A nanobody against a DUF6950 domain-containing protein

The starting design is a nanobody of 120 residues, set against a DUF6950 domain-containing protein from Colwellia psychrerythraea. The structures and outcomes described here are all computed predictions, untested by experiment.

Target sequence: MSLSAVKKIIKDYKDKPFVWGENDCCLFAANTVLALTGKDLAVEFRGKYHTKLGAARALKKHGFTSIEQLLTAKLGQSIAPLTATYGDLALIENHQGELAAGIVFRSSVYCVGPQGLIQLPLSNVIHVWRVN

Starting design: EVQLVESGGGLVQAGGSLRLSCAASGFIGSNNRNTWYRQAPGKEREWVAAIDSGGSTAYADSVKGRFTISRDNSKNTVYLQMNSLKPEDTAVYYCNVLNLNGLPGTSPYWGQGTQVTVSS

Residues are numbered sequentially along each chain, without an antibody numbering scheme. The binder's third variable loop, CDR3, rests Leu103 and Pro104 on a largely nonpolar patch of the target, while the backbone of Gly105 and Thr106 hydrogen-bonds to that of target Leu99, in a strand. Target Glu93 forms a salt bridge with Arg33 of the binder's CDR1 and takes hydrogen bonds from Thr35 and framework Tyr37. Framework Trp47 lies against target Ser123 and Asn124. Each variant is made from, and compared with, the best design so far, called the reference.

The first variant changes CDR3 Leu100 to Tyr and Gly105 to Ala. Leu100 rests on target Ile126, and the Gly105 backbone hydrogen-bonds to target Lys52 and Leu99. One would expect this variant to bind more weakly than the reference. It has no reliable pose, so its contacts are unknown. The ring may be too bulky, or the loop may need glycine's conformational freedom.

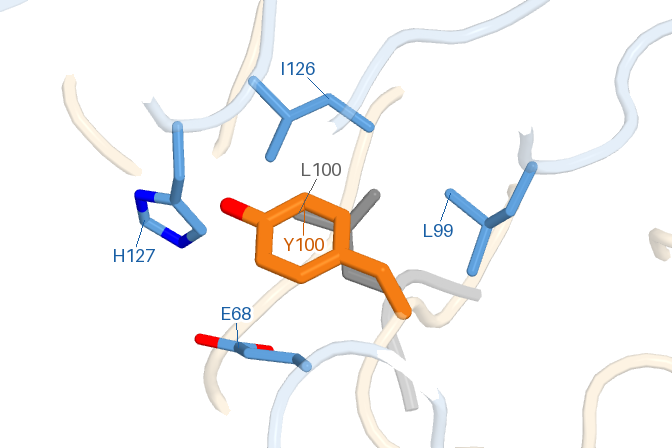
Leu100 to Tyr, with the old side chain gray, the new one orange, and target Glu68, Leu99, Ile126 and His127 blue. The close-ups each come from a single predicted structure, whose polar contacts are dashed; some don't hold up in repeat predictions, and the text doesn't count them.

Next, binder Asn101, which grazes target Thr65 and Ser66, becomes His, and Thr106, the backbone partner of target Leu99, becomes Asn. Binding is expected to decrease. The variant cannot be placed with confidence. Threonine favors an extended backbone, so losing it could disturb the pairing, though the histidine may also contribute.

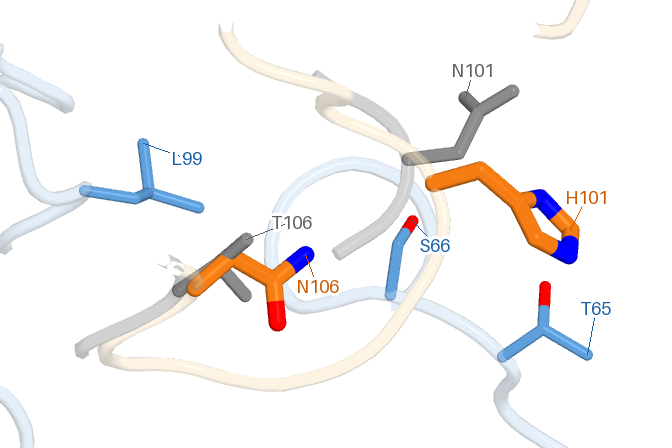
Thr106 to Asn and Asn101 to His, with target Thr65, Ser66 and Leu99.

Another CDR3 variant combines Gly102 to Ala with Thr106 to Phe. Gly102 brushes target Ser66, Ile67 and Leu99, the residue with which Thr106 pairs. The substitutions are predicted to weaken binding. No dependable structure emerges, but both add bulk to a loop that may have little room.

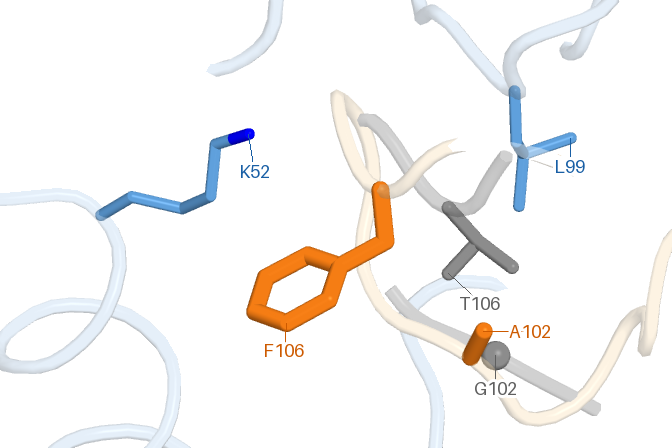
Thr106 to Phe and Gly102 to Ala, with target Lys52 and Leu99.

Binder Arg33 to Ile comes with Gly105 to Glu. Arg33 pairs with target Glu93 and leans on Ile126, while Gly105 bonds to target Lys52 and Leu99. In the model, this appears to compromise binding severely, and the pose is uncertain. Isoleucine cannot form a salt bridge and glutamate may crowd the backbone bonds, so either could be responsible.

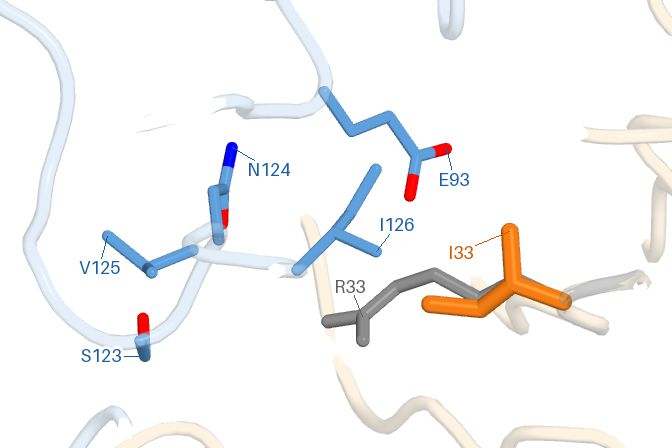
Arg33 to Ile, overlaid on the reference pose, with target Glu93 and Ser123 through Ile126.

The next substitutions are Asn31 to Gly, at a CDR1 position just reaching target Glu68, and Thr106 to Val, opposite target Leu99. One would expect weaker binding than with the reference. The new contacts cannot be established. Valine keeps threonine's shape without its hydroxyl, so that group may matter, or glycine may loosen CDR1.

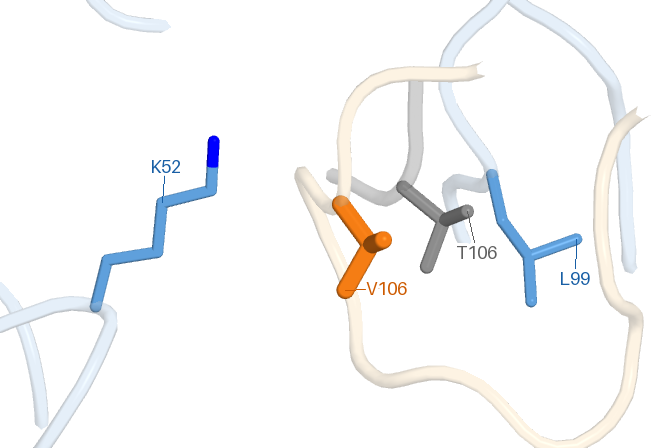
Thr106 to Val, with target Lys52 and Leu99.

Binder Leu100 to Tyr is now paired with Asn101 to Leu. The old leucine lies on target Ile126, and the asparagine skims target Thr65 and Ser66. Binding is expected to fall sharply, with no trustworthy pose. Both variants carrying Tyr100 fare poorly, which casts suspicion on the ring without isolating it.

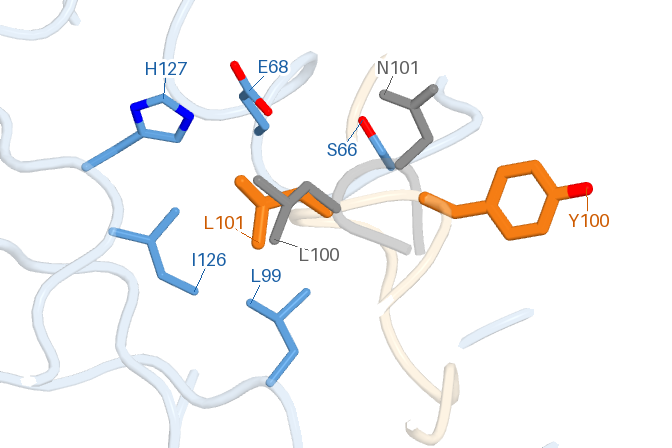
Leu100 to Tyr and Asn101 to Leu, overlaid on the reference pose, with target Ser66, Glu68, Leu99, Ile126 and His127.

Arg33 to Lys alters the salt-bridge partner of target Glu93, while Pro108 to Ile replaces a CDR3 residue lying against target Gly97 and Glu98. Together they weaken predicted binding and leave the placement unresolved. Lysine keeps the charge but lacks arginine's reach and forked hydrogen bonding, and removing proline relaxes the backbone. Either might explain the loss.

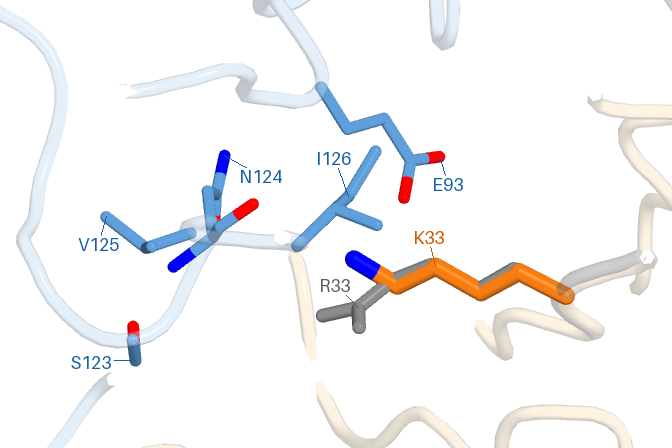
Arg33 to Lys, overlaid on the reference pose, with target Glu93 and Ser123 through Ile126.

In CDR3, Leu98 to Ile accompanies Gly102 to His. Leu98 sits against target Leu99, which Gly102 lightly touches along with Ser66 and Ile67. According to the calculation, the pair appears to compromise binding. Without a credible pose, altered packing at 98 and crowding at 102 remain only possibilities.

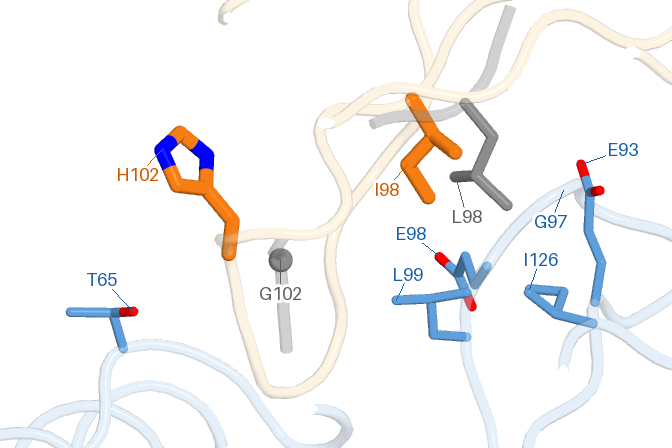
Leu98 to Ile and Gly102 to His, with target Thr65, Glu93, Gly97, Glu98, Leu99 and Ile126.

Binder Leu100 to Ile is combined with Leu103 to Thr. The first leucine contacts target Ile126, and the second contacts the helical target residues Ala56 and Leu59. One would expect this variant to bind more tightly, and it becomes the reference. Both new residues keep the same partners, while binder Pro104 gains target Leu59 and loses Cys25. Side chains that branch close to the backbone may seat the loop better, but neither substitution can be credited alone.

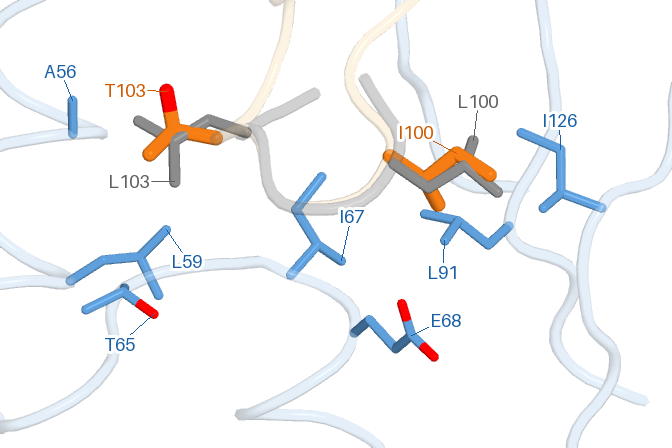
Leu103 to Thr and Leu100 to Ile, with target residues including Ala56, Leu59 and Ile126.

In CDR2, Ala58 to Ser and Tyr59 to Glu change two residues that only graze target Ser123. Binding is expected to increase, and both are carried into the reference. Ser58 still grazes that serine, and Glu59 has no persistent partner on the target. This edge of the binder becomes more polar, but the contacts do not explain the gain.

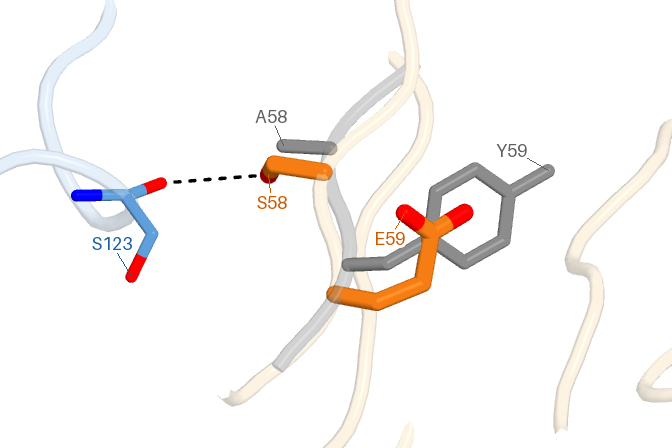
Ala58 to Ser and Tyr59 to Glu, with target Ser123.

Gly29 to Pro changes a CDR1 residue with no lasting target contact. It greatly strengthens predicted binding and joins the reference. The proline makes no lasting contact either, but nearby binder Asn31 now hydrogen-bonds to target Glu68. Replacing the most flexible residue with the most constrained probably helps hold CDR1 in a shape that suits the target.

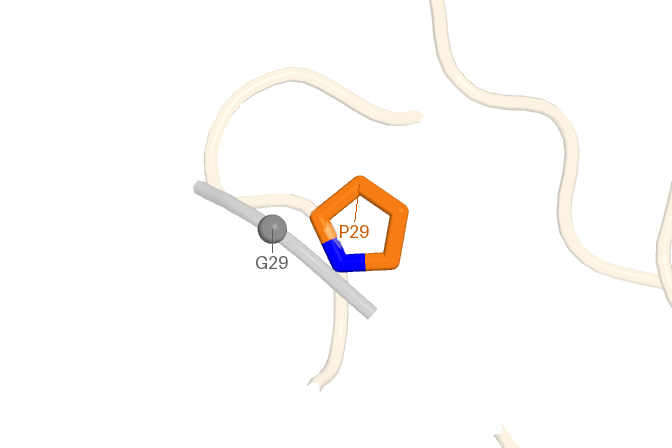
Gly29 to Pro, with no target residue near enough to be drawn.

Binder Arg33 to Lys is next combined with Ser58 to Glu. In this reference, Arg33 engages target Glu93, Ile126 and the backbone of Ser123, a residue that Ser58 skims. In the model, the pair appears to damage binding badly, and no reliable pose is found. Both Lys33 variants lose ground, suggesting that charge alone is insufficient, although each carries a second substitution.

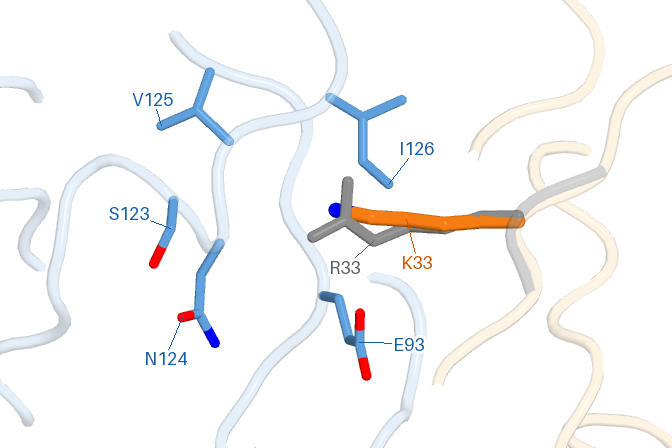
Arg33 to Lys, superposed on the reference pose, with target Glu93 and Ser123 through Ile126.

Pro104 to Ile comes with Thr106 to Phe in CDR3. Pro104 now nestles among target Trp20, Cys26, Ala55, Leu59 and Ile67, and Thr106 both bonds to and rests on target Leu99. One would expect much weaker binding. Ile104 retains only Cys26, Ala55 and Ile67, and Phe106 merely brushes target Glu98. The backbone bonds to target Leu99 disappear, as do the bonds from Gly102 to target Ile67 and Ser107 to target Lys52. CDR3 seems to be unseated, which new contacts from framework Tyr37 and Trp47 to target Asn94 and Asn124 apparently cannot offset.

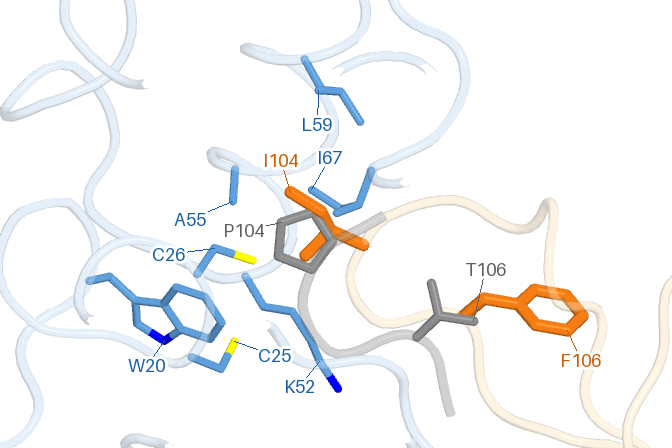
Pro104 to Ile and Thr106 to Phe, with target Trp20, Cys25, Cys26, Lys52, Ala55, Leu59 and Ile67.

Binder Pro104 to Lys, on its own, changes the occupant of that same nonpolar patch. Binding is expected to drop steeply. The pose is unreliable, but a flexible, charged side chain would be costly to bury here. Since the nonpolar Ile104 variant also fares badly, proline's compact, rigid ring may matter too.

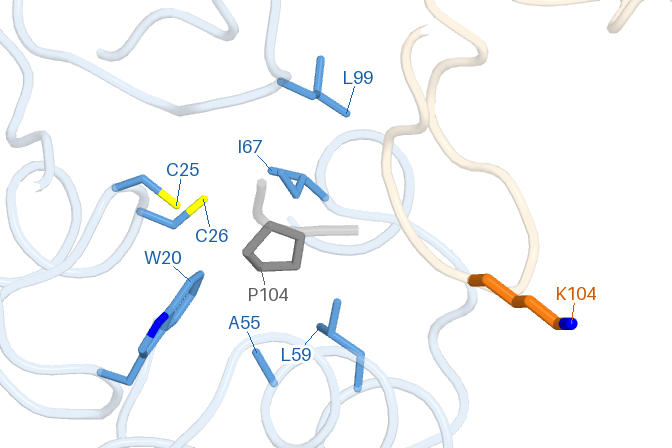
Pro104 to Lys, overlaid on the reference pose, with target residues including Trp20, Cys26, Ala55, Leu59 and Ile67.

Thr35 to Asn replaces a CDR1 residue that both hydrogen-bonds to and presses against target Glu93. This substitution alone greatly weakens predicted binding, leaving no convincing placement. Asparagine can also donate hydrogen bonds, so the site probably depends on threonine's shape and the position of its hydroxyl.

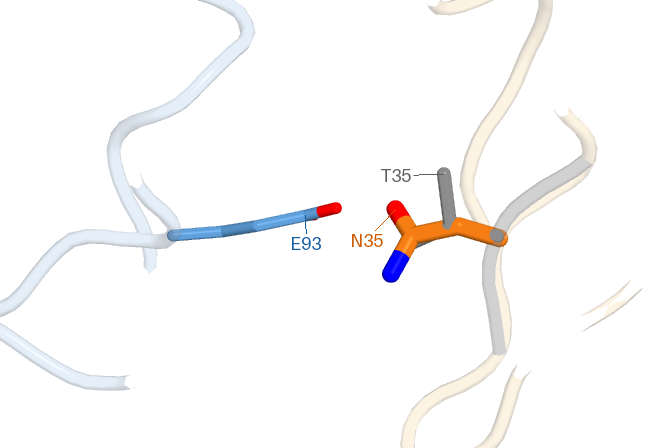
Thr35 to Asn, overlaid on the reference pose, with target Glu93.

Binder Asn31 to Leu is paired with Asn101 to Leu. Asn31 bonds to target Glu68, which Asn101 grazes along with Thr65 and Ser66. By the calculation, binding appears to suffer heavily. The contacts are uncertain, but leucine side chains cannot hydrogen-bond and plausibly suit this polar surface poorly. The earlier Leu101 variant also shows a large predicted loss.

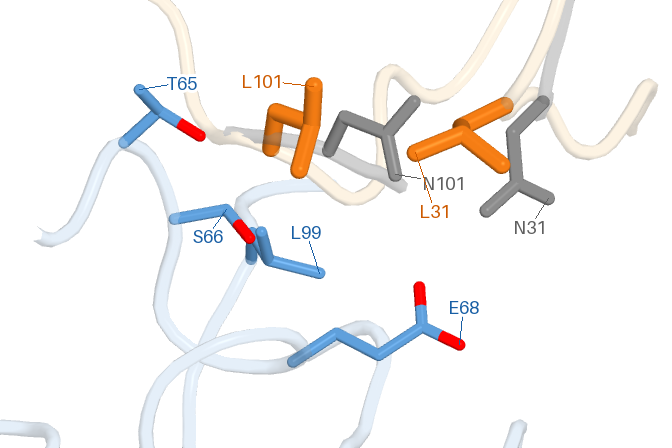
Asn101 to Leu and Asn31 to Leu, overlaid on the reference pose, with target Thr65, Ser66, Glu68 and Leu99.

Binder Thr35 to Tyr comes with Pro108 to His. The threonine bonds to target Glu93, and the proline lies on target Gly97 and Glu98. One would expect far weaker binding, and the variant has no dependable pose. Given the sensitivity of position 35, a large ring there could be enough, though the histidine's share is unknown.

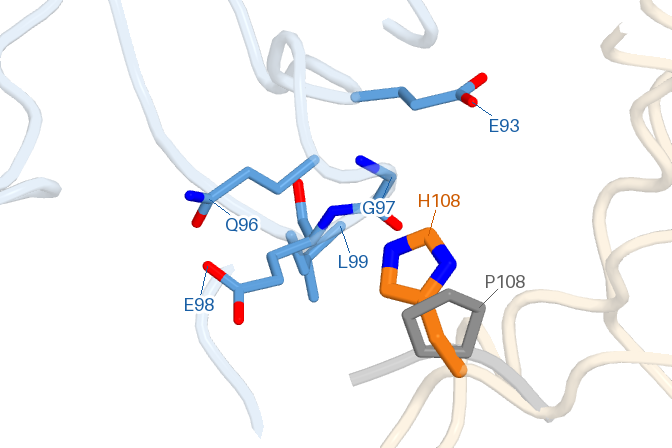
Pro108 to His, overlaid on the reference pose, with target Glu93 and Gln96 through Leu99.

In CDR3, Ile100 to Leu accompanies Gly105 to Leu. Ile100 rests on target Ile126, and the Gly105 backbone bonds to target Lys52 and Leu99. Binding is expected to decrease greatly. Leu100 keeps its partner, while Leu105 trades both hydrogen bonds for packing against target Lys52, Leu53 and Ala56. Binder Arg33 and Tyr37 gain bonds to the target backbone, but Asn31, Thr103 and Pro104 lose target Glu68, Ala56 and Cys26, respectively. Every variant with a side chain at 105 fares worse, suggesting that one disturbs the loop's fit, although none tests this alone.

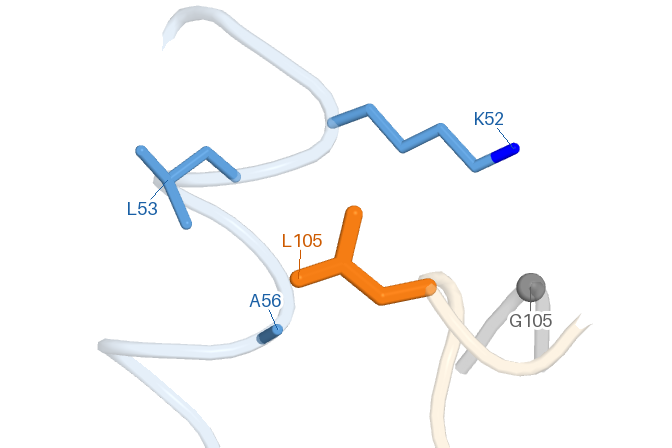
Gly105 to Leu, with the old binder overlaid on the new pose, beside target Lys52, Leu53 and Ala56.

The best design overall carries Gly29 to Pro, Ala58 to Ser, Tyr59 to Glu, Leu100 to Ile and Leu103 to Thr. It is predicted to bind far better than the start, with a confidently modelled interface.

Final design: EVQLVESGGGLVQAGGSLRLSCAASGFIPSNNRNTWYRQAPGKEREWVAAIDSGGSTSEADSVKGRFTISRDNSKNTVYLQMNSLKPEDTAVYYCNVLNINGTPGTSPYWGQGTQVTVSS

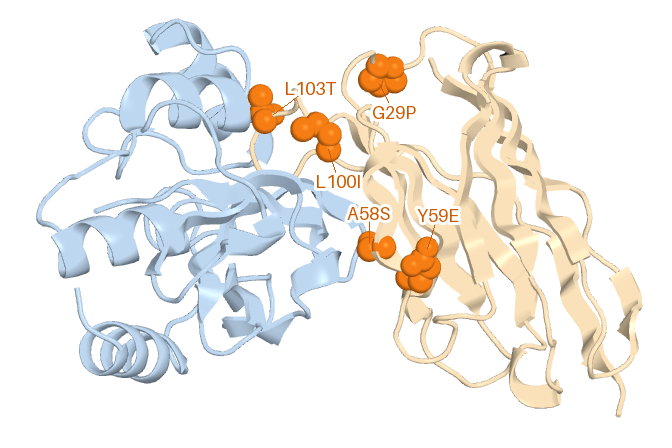
The final complex, with the target pale blue, the binder pale orange, and side chains that differ from the start as orange spheres.

Against this target, the predictions favor a binder that surrounds target Glu93 with well-placed hydrogen-bond donors: Arg33, Thr35 and Tyr37. They also favor a closely fitted CDR3, with Pro104 in the nonpolar patch, Gly102 bonded to the backbone of target Ile67, and Gly105 and Thr106 paired with target Leu99. Branched Ile100 and Thr103 are preferred as a pair, as are polar Ser58 and Glu59, while rigid Pro29 seems to help Asn31 reach target Glu68. The clearest things to avoid are lysine at binder position 104 and even so modest a change as asparagine at 35. Less directly, the paired substitutions argue against replacing Arg33, Thr106 or Pro108, giving side chains to Gly102 or Gly105, or placing tyrosine at 100 or leucine at 101.